The target is a bacterial OmpA family protein.

Target sequence: MELGLAGAKLTSSEIYTQLKASGHVSIYGIYFDFDKADIKPESEPTLREIAKFLKENPHIKLYVVGHTDNVGKLEYNMELSRRRAEAVVRELTEKYGISKDRLRAFGVGPLAPVSSNSTEEGRAKNRRVELVEQ

Starting nanobody, numbered sequentially like the target: QVKLEESGGGLVQAGGSLRLSCAASGRTFDILAVGWFRQTPGKERELVAAIIYEVNITHYADSVKGRFTISRDNAKSTVYLQMNSLKPEDTAVYYCAAYVYDSPTFYWGPGTQVTVSS

In silico complex, binder last:
């Protein structure tokens, strides 16, 4: 049983498995520059797997949820996470052909951490995009 | 404009329970999320629990996981924090905060004191 990193950059079948098990999956292979919402090209392999998952499962609708760590102003992180989630949705719809009605973007900033914000390791785990089954 | 009012705080013995309420009024349709925060003197506010409305995410700080439960009553525009197995370390002023979709800001309640005696 592999823990942690393998689950974060998953194949389409691993995305399906986690969504079935818990209704959500954290995605760590989508990259942004500091303070920016533009998706970096290194994110393409992960976006392809998400798109493949969505094409293989045409009945599934997702929330795309942006998360931050707790560094910085709360209101700023809410907005940044929203813009990042919107960028992911735009990429999936415009570049990979996923129907807009299947995806909704939300930003929740630091309100739903998965690890402690007191260490850099925990903060890195909190800086993520999450897929949540509607 | 959203206004929040906390209630349910007070003094309780360690091991006891309290239920905090956060009643929202005004343009409550625009609320995206509600978080409970707490603050002790000399420290920054810490996130205790949150509920994100549209995506059905709930979150709990590690220090309260398994003991606290956040819940929502949409008909009353109210969010609750059920606090069980209280410890002296839970003593703080508890604030609810609502994040509003179109005015990207948090609206804060005035806070309610929770004091847990040993």
């Amino acid at each position: 049983m592999e823990l942690g990193l393998a689950g974060a950059k998953l194949t389409s079948s691993e995305i399906y498995t986690q969504l079935k098990a818990s209704g959500h999956v954290s995605i760590y292979g989508i990259y942004f520059d500091f303070d920016k919402a533009d998706i970096k090209p290194e994110s393409e392999p992960t976006l392809r797997e998400i798109a493949k998952f969505l094409k293989e499962n045409p009945h599934i609708k997702l929330y795309v949820v942006g998360h931050t760590d707790n560094v910085g102003k709360l209101e700023y992180n809410m907005e940044l996470s929203r813009r990042r989630a919107e960028a992911v949705v735009r990429e999936l719809t415009e570049k990979y052909g996923i129907s807009k009605d299947r995806l909704r973007a939300f930003g929740v900033g630091p309100l739903a951490p998965v690890s402690s914000n007191s260490t850099e390791e925990g903060r890195a785990k909190n800086r993520r995009v999450e897929l949540v089954e509607q | 404009q959203v206004k929040l009012e906390e209630s349910g705080g007070g003094l309780v013995q360690a091991g006891g329970s309290l239920r905090l309420s956060c009643a929202a009024s005004g343009r409550t349709f625009d609320i995206l999320a509600v978080g409970w925060f707490r603050q002790t003197p000399g420290k920054e506010r810490e996130l205790v629990a949150a509920i994100i409305y549209e995506v059905n995410i709930t979150h709990y700080a590690d220090s309260v996981k398994g003991r606290f439960t956040i819940s929502r009553d949409n008909a009353k525009s109210t969010v609750y924090l059920q606090m069980n197995s209280l410890k002296p370390e839970d003593t703080a002023v508890y604030y609810c905060a609502a994040y509003v979709y179109d005015s990207p800001t948090f609206y804060w309640g005035p806070g309610t004191q929770v004091t847990v005696s040993s």

Nothing here is measured in an assay: all structures and effects on binding are a model's predictions.

## Candidate 1

Problem: What happens when the nanobody changes from V to T at position 55 and Y to R at position 99?

Solution: Predicted binding is far weaker, with no reliable pose. In the starting design, V55 in CDR2 rests against target Y63 and F106, and Y99 in CDR3 against target M78. Adding polarity and charge at these hydrophobic contacts may be costly, though either mutation could be responsible. The starting sequence remains the working design.

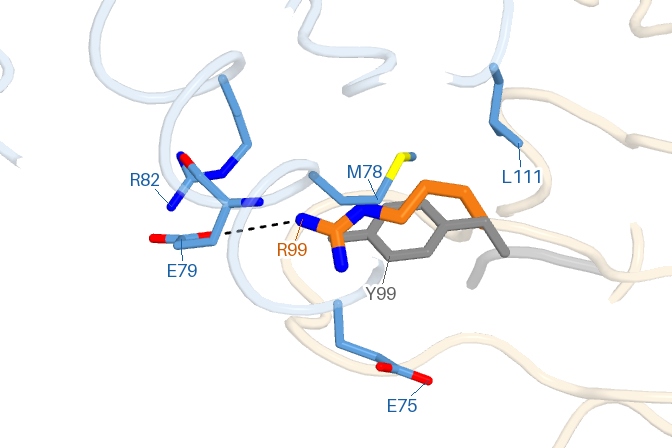
Y to R at position 99 near target E75, M78 and E79, with the old side chain gray, the new one orange and target residues blue. Only one of the repeated predictions is pictured each time, with dashes for its possible hydrogen bonds; the text counts only contacts that most of the models share.

## Candidate 2

Problem: How do T to R at position 105 and F to L at position 106, both in CDR3, affect binding?

Solution: They are predicted to impair binding severely, and no dependable complex emerges. Binder T105 only grazes target E75, whereas binder F106 lies against L74, E75, M78 and L111. Leucine may fill that space poorly, but arginine's effect cannot be separated. Neither is kept.

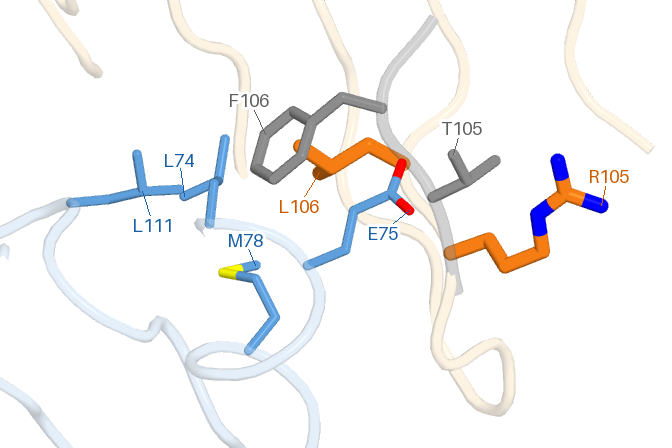
The mutations at positions 105 and 106, with target L74, E75, M78 and L111.

## Candidate 3

Problem: What follows from L to I at position 32 with Y to R at position 99?

Solution: The pair is expected to reduce affinity greatly and is dropped. Without a trustworthy pose, the fate of the contacts from L32 in CDR1 to target F106, and from Y99 to target M78, is unknown. Sharing R99 with candidate 1 makes arginine suspect, without isolating it.

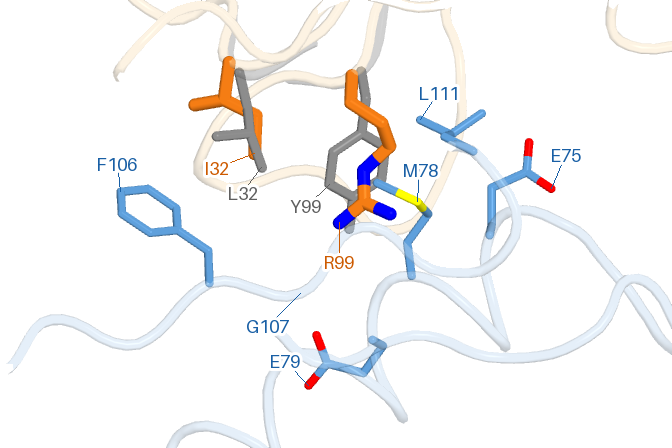
The mutations at positions 32 and 99, overlaid on the earlier design's pose near target M78 and F106.

## Candidate 4

Problem: And if L to I at position 32 comes with A to L at position 50?

Solution: This candidate underperforms badly in silico, again with an uncertain pose, and is discarded. A50 in CDR2 just brushes target L111, and there may be no room for leucine. Alternatively, isoleucine's branching near the backbone may fit poorly beside target F106.

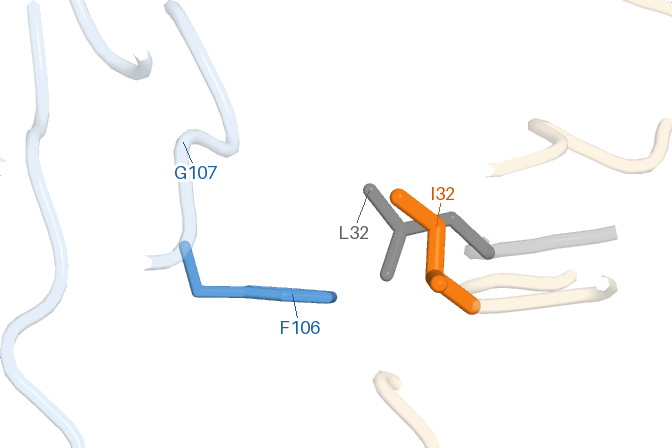
L to I at position 32, with target F106 and G107.

## Candidate 5

Problem: What does V to I at position 55 do alone?

Solution: It is predicted to improve binding. I55 keeps valine's contacts with target Y63 and F106 and also reaches V65, so a slightly longer hydrophobic side chain seems to cover these strands better. Elsewhere, binder Y101 meets target R82, while binder L32 leaves target F106. This becomes the working design.

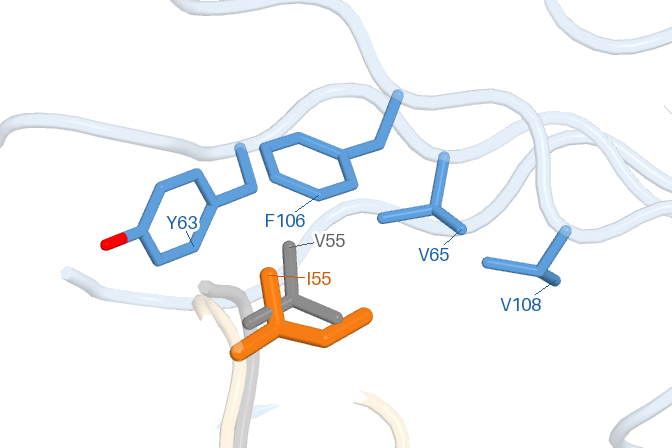
V to I at position 55, with target Y63, V65, F106 and V108.

## Candidate 6

Problem: How does Y to Q at position 101 in CDR3 compare?

Solution: Predicted binding is stronger, and Q101 is carried forward. Both tyrosine and glutamine lie against R82 on the target's helix. A flexible polar side chain may suit this charged neighbor, but the unchanged contact does not explain the gain.

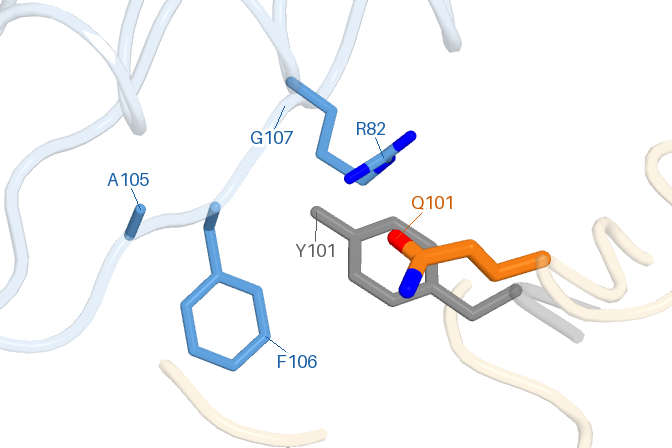
Y to Q at position 101, with target R82, A105, F106 and G107.

## Candidate 7

Problem: What is the effect of L to Y at position 32 with P to V at position 104?

Solution: The pair is expected to enhance affinity. Neither old residue holds a steady target contact in the working design. Y32 now touches target M78 and F106 and hydrogen-bonds to the G107 backbone, a good match for a ring bearing a hydroxyl. V104 in CDR3 settles against target E75 and E79. Either could contribute, and both are kept.

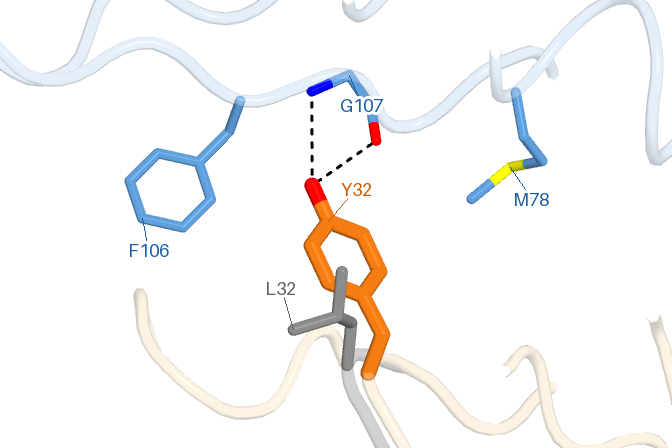
L to Y at position 32, with target M78, F106 and G107.

## Candidate 8

Problem: How does CDR2 respond to I to W at position 52 and H to L at position 59?

Solution: The mutations are predicted to be strongly deleterious. I52 touches target V108 and L111, but W52 retains only V108. H59 lies along target L111, A112 and P113 and hydrogen-bonds to the P113 backbone; L59, with a nonpolar side chain, retains only A112. Binder F106 also loses L111 and its backbone hydrogen bond to E75, and framework W108 loses L74. A poor fit at the target's loop may disturb the wider interface. Neither is kept.

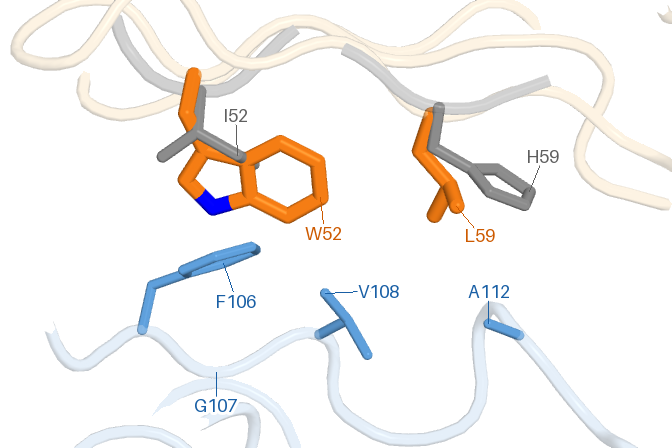
The mutations at positions 52 and 59 near target V108 and A112, with the old binder overlaid on the new pose.

## Candidate 9

Problem: What comes of V to K at position 104?

Solution: It is predicted to be roughly neutral. Lysine forms a salt bridge with target E79, but gives up valine's contact with E75 and brings a positive charge close to target R82. These effects plausibly cancel. V104 stays.

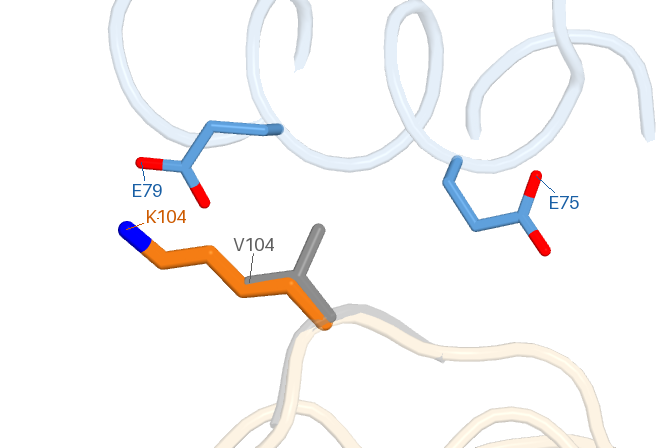
V to K at position 104, with target E75 and E79.

## Candidate 10

Problem: What do I to M at position 57 and T to I at position 58 do in CDR2?

Solution: This candidate outperforms the working design in silico and replaces it. I57 scarcely reaches target V132, whereas the longer, flexible M57 rests on V65. Position 58 has no lasting target contact before or after, and binder I52 loses target L111. The methionine contact is a plausible explanation, although an indirect effect of I58 remains possible.

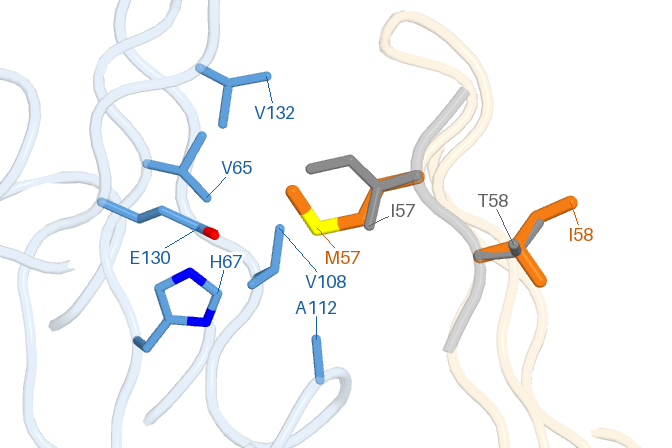
The mutations at positions 57 and 58, with target V65, H67, A112 and V132.

## Candidate 11

Problem: How does Y to F at position 99 fare with F to L at position 106?

Solution: Predicted binding is much weaker, so both are set aside. F99 adds target L74 and L111 to its M78 contact, but L106 loses M78 and the backbone hydrogen bond to E75. Binder Q101 leaves target R82, V104 leaves E75, and M57 shifts from V65 to H67 and A112. Losing the ring at 106 or the hydroxyl at 99 may unseat CDR3, despite the new contacts.

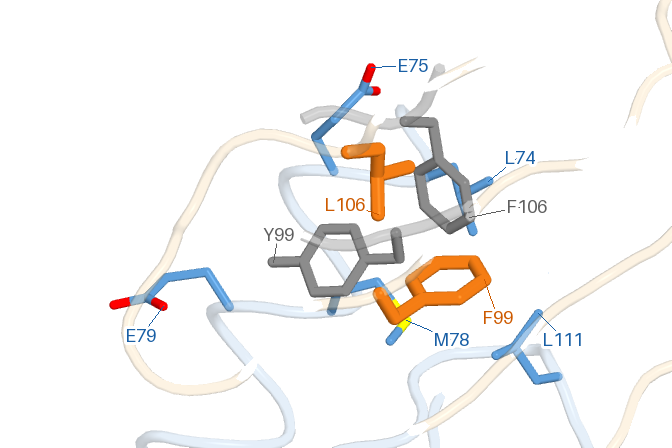
The mutations at positions 99 and 106, with target L74, E75, M78 and L111.

## Candidate 12

Problem: What about Y to L at position 32 and F to V at position 106?

Solution: They are expected to reduce affinity sharply and are not retained. L32 loses tyrosine's contacts with target M78, F106 and G107. V106 still touches target L74 and E75, but loses M78 and the backbone hydrogen bond. Binder M57, Q101 and V104 also shed contacts. Smaller aliphatic side chains seem unable to reach M78 here, though the cost cannot be divided between them.

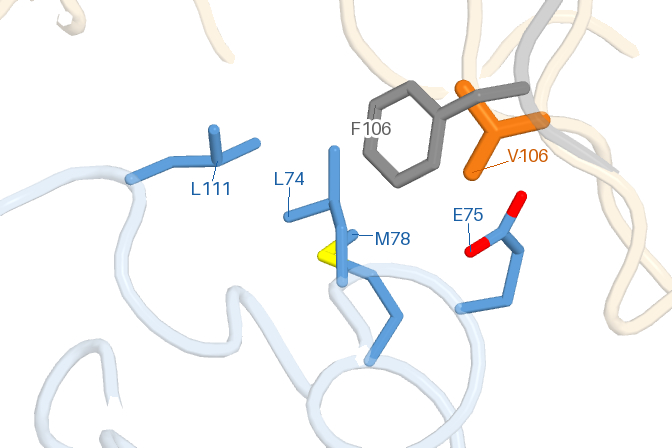
F to V at position 106, with target L74, E75, M78 and L111.

## Candidate 13

Problem: What results from I to R at position 55 with Y to F at position 99?

Solution: These are predicted to impair binding heavily, leaving no credible pose, and are dropped. Arginine puts a charge where I55 meets target Y63 and F106. A hydrophobic preference would fit the results with valine, isoleucine and threonine, but F99 could also be responsible, as it appears in candidate 11.

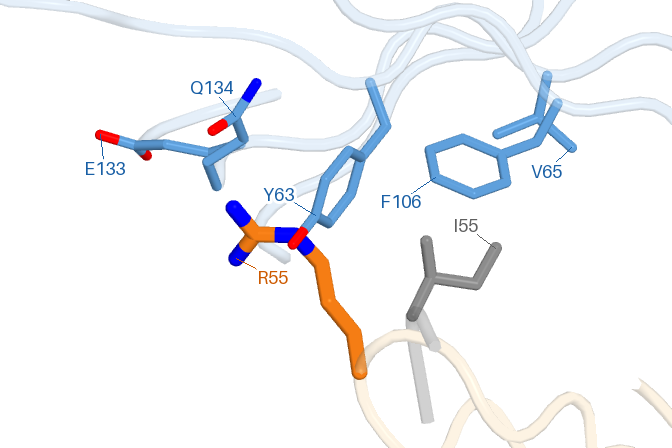
I to R at position 55, overlaid on the earlier design's pose near target Y63, V65 and F106.

## Candidate 14

Problem: How do Y to W at position 99 and T to I at position 105 compare with the working design?

Solution: The pair underperforms by a wide margin in silico and is left behind. W99 keeps target M78 and adds E75, while I105, like threonine, only skims E75. Binder Y32 loses target M78, Q101 loses R82, and CDR2 contacts rearrange. The larger ring may displace its neighbors, though tryptophan is not tested alone.

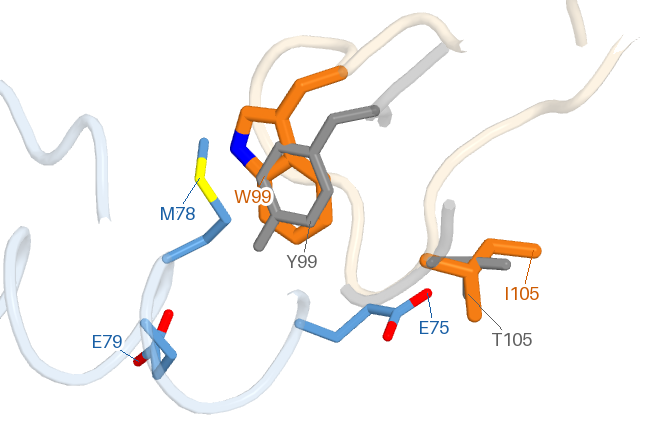
The mutations at positions 99 and 105, with target E75, M78 and E79.

## Candidate 15

Problem: What does T to L at position 105 do alone?

Solution: Predicted binding is essentially unchanged, and T105 stays. Leucine also makes only glancing contact with target E75, while binder Y99 gains a contact there. This tolerance suggests, without proving, that tryptophan drives the loss in candidate 14.

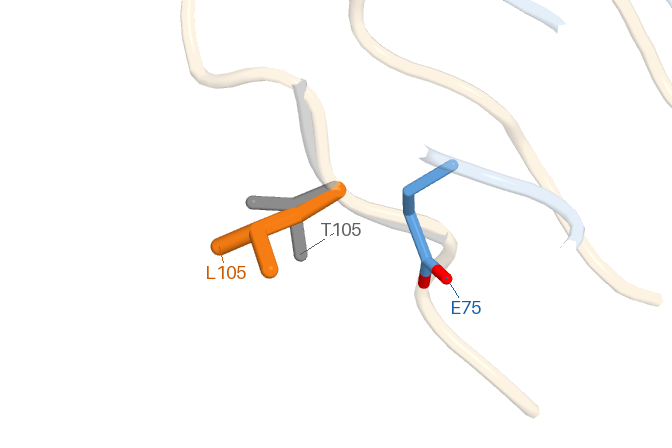
T to L at position 105, with target E75.

## What the predictions favor

Candidate 10 is the best overall, with a confidently modelled interface and far stronger predicted binding than the start. It carries the new residues Y32, I55, M57, I58, Q101 and V104.

Final sequence: QVKLEESGGGLVQAGGSLRLSCAASGRTFDIYAVGWFRQTPGKERELVAAIIYEINMIHYADSVKGRFTISRDNAKSTVYLQMNSLKPEDTAVYYCAAYVQDSVTFYWGPGTQVTVSS

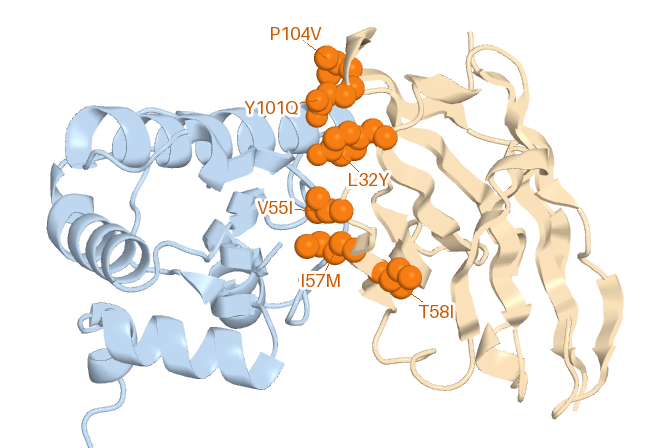
The final complex, with the target pale blue, the binder pale orange and side chains that differ from the start as orange spheres.

On the target's helix, the predictions favor aromatic side chains: binder Y32, Y99 and F106 around M78, and framework F37 and W108 against L74. Y32 also hydrogen-bonds to the target's G107 backbone. At the helix's charged edge, glutamine suits binder position 101, and valine and lysine do about equally well at 104.

On the strands, they favor hydrophobic reach, with binder I55 against target Y63 and F106, and M57 against V65. Binder E54 keeps its salt bridge to target R104. Along the loop, binder I52 meets V108, while L47 and H59 cover L111 to P113.

The predictions discourage replacing binder Y99, shrinking binder F106, making position 55 polar or charged, and combining W52 with L59. Each warning comes from paired mutations, so the individual costs remain uncertain.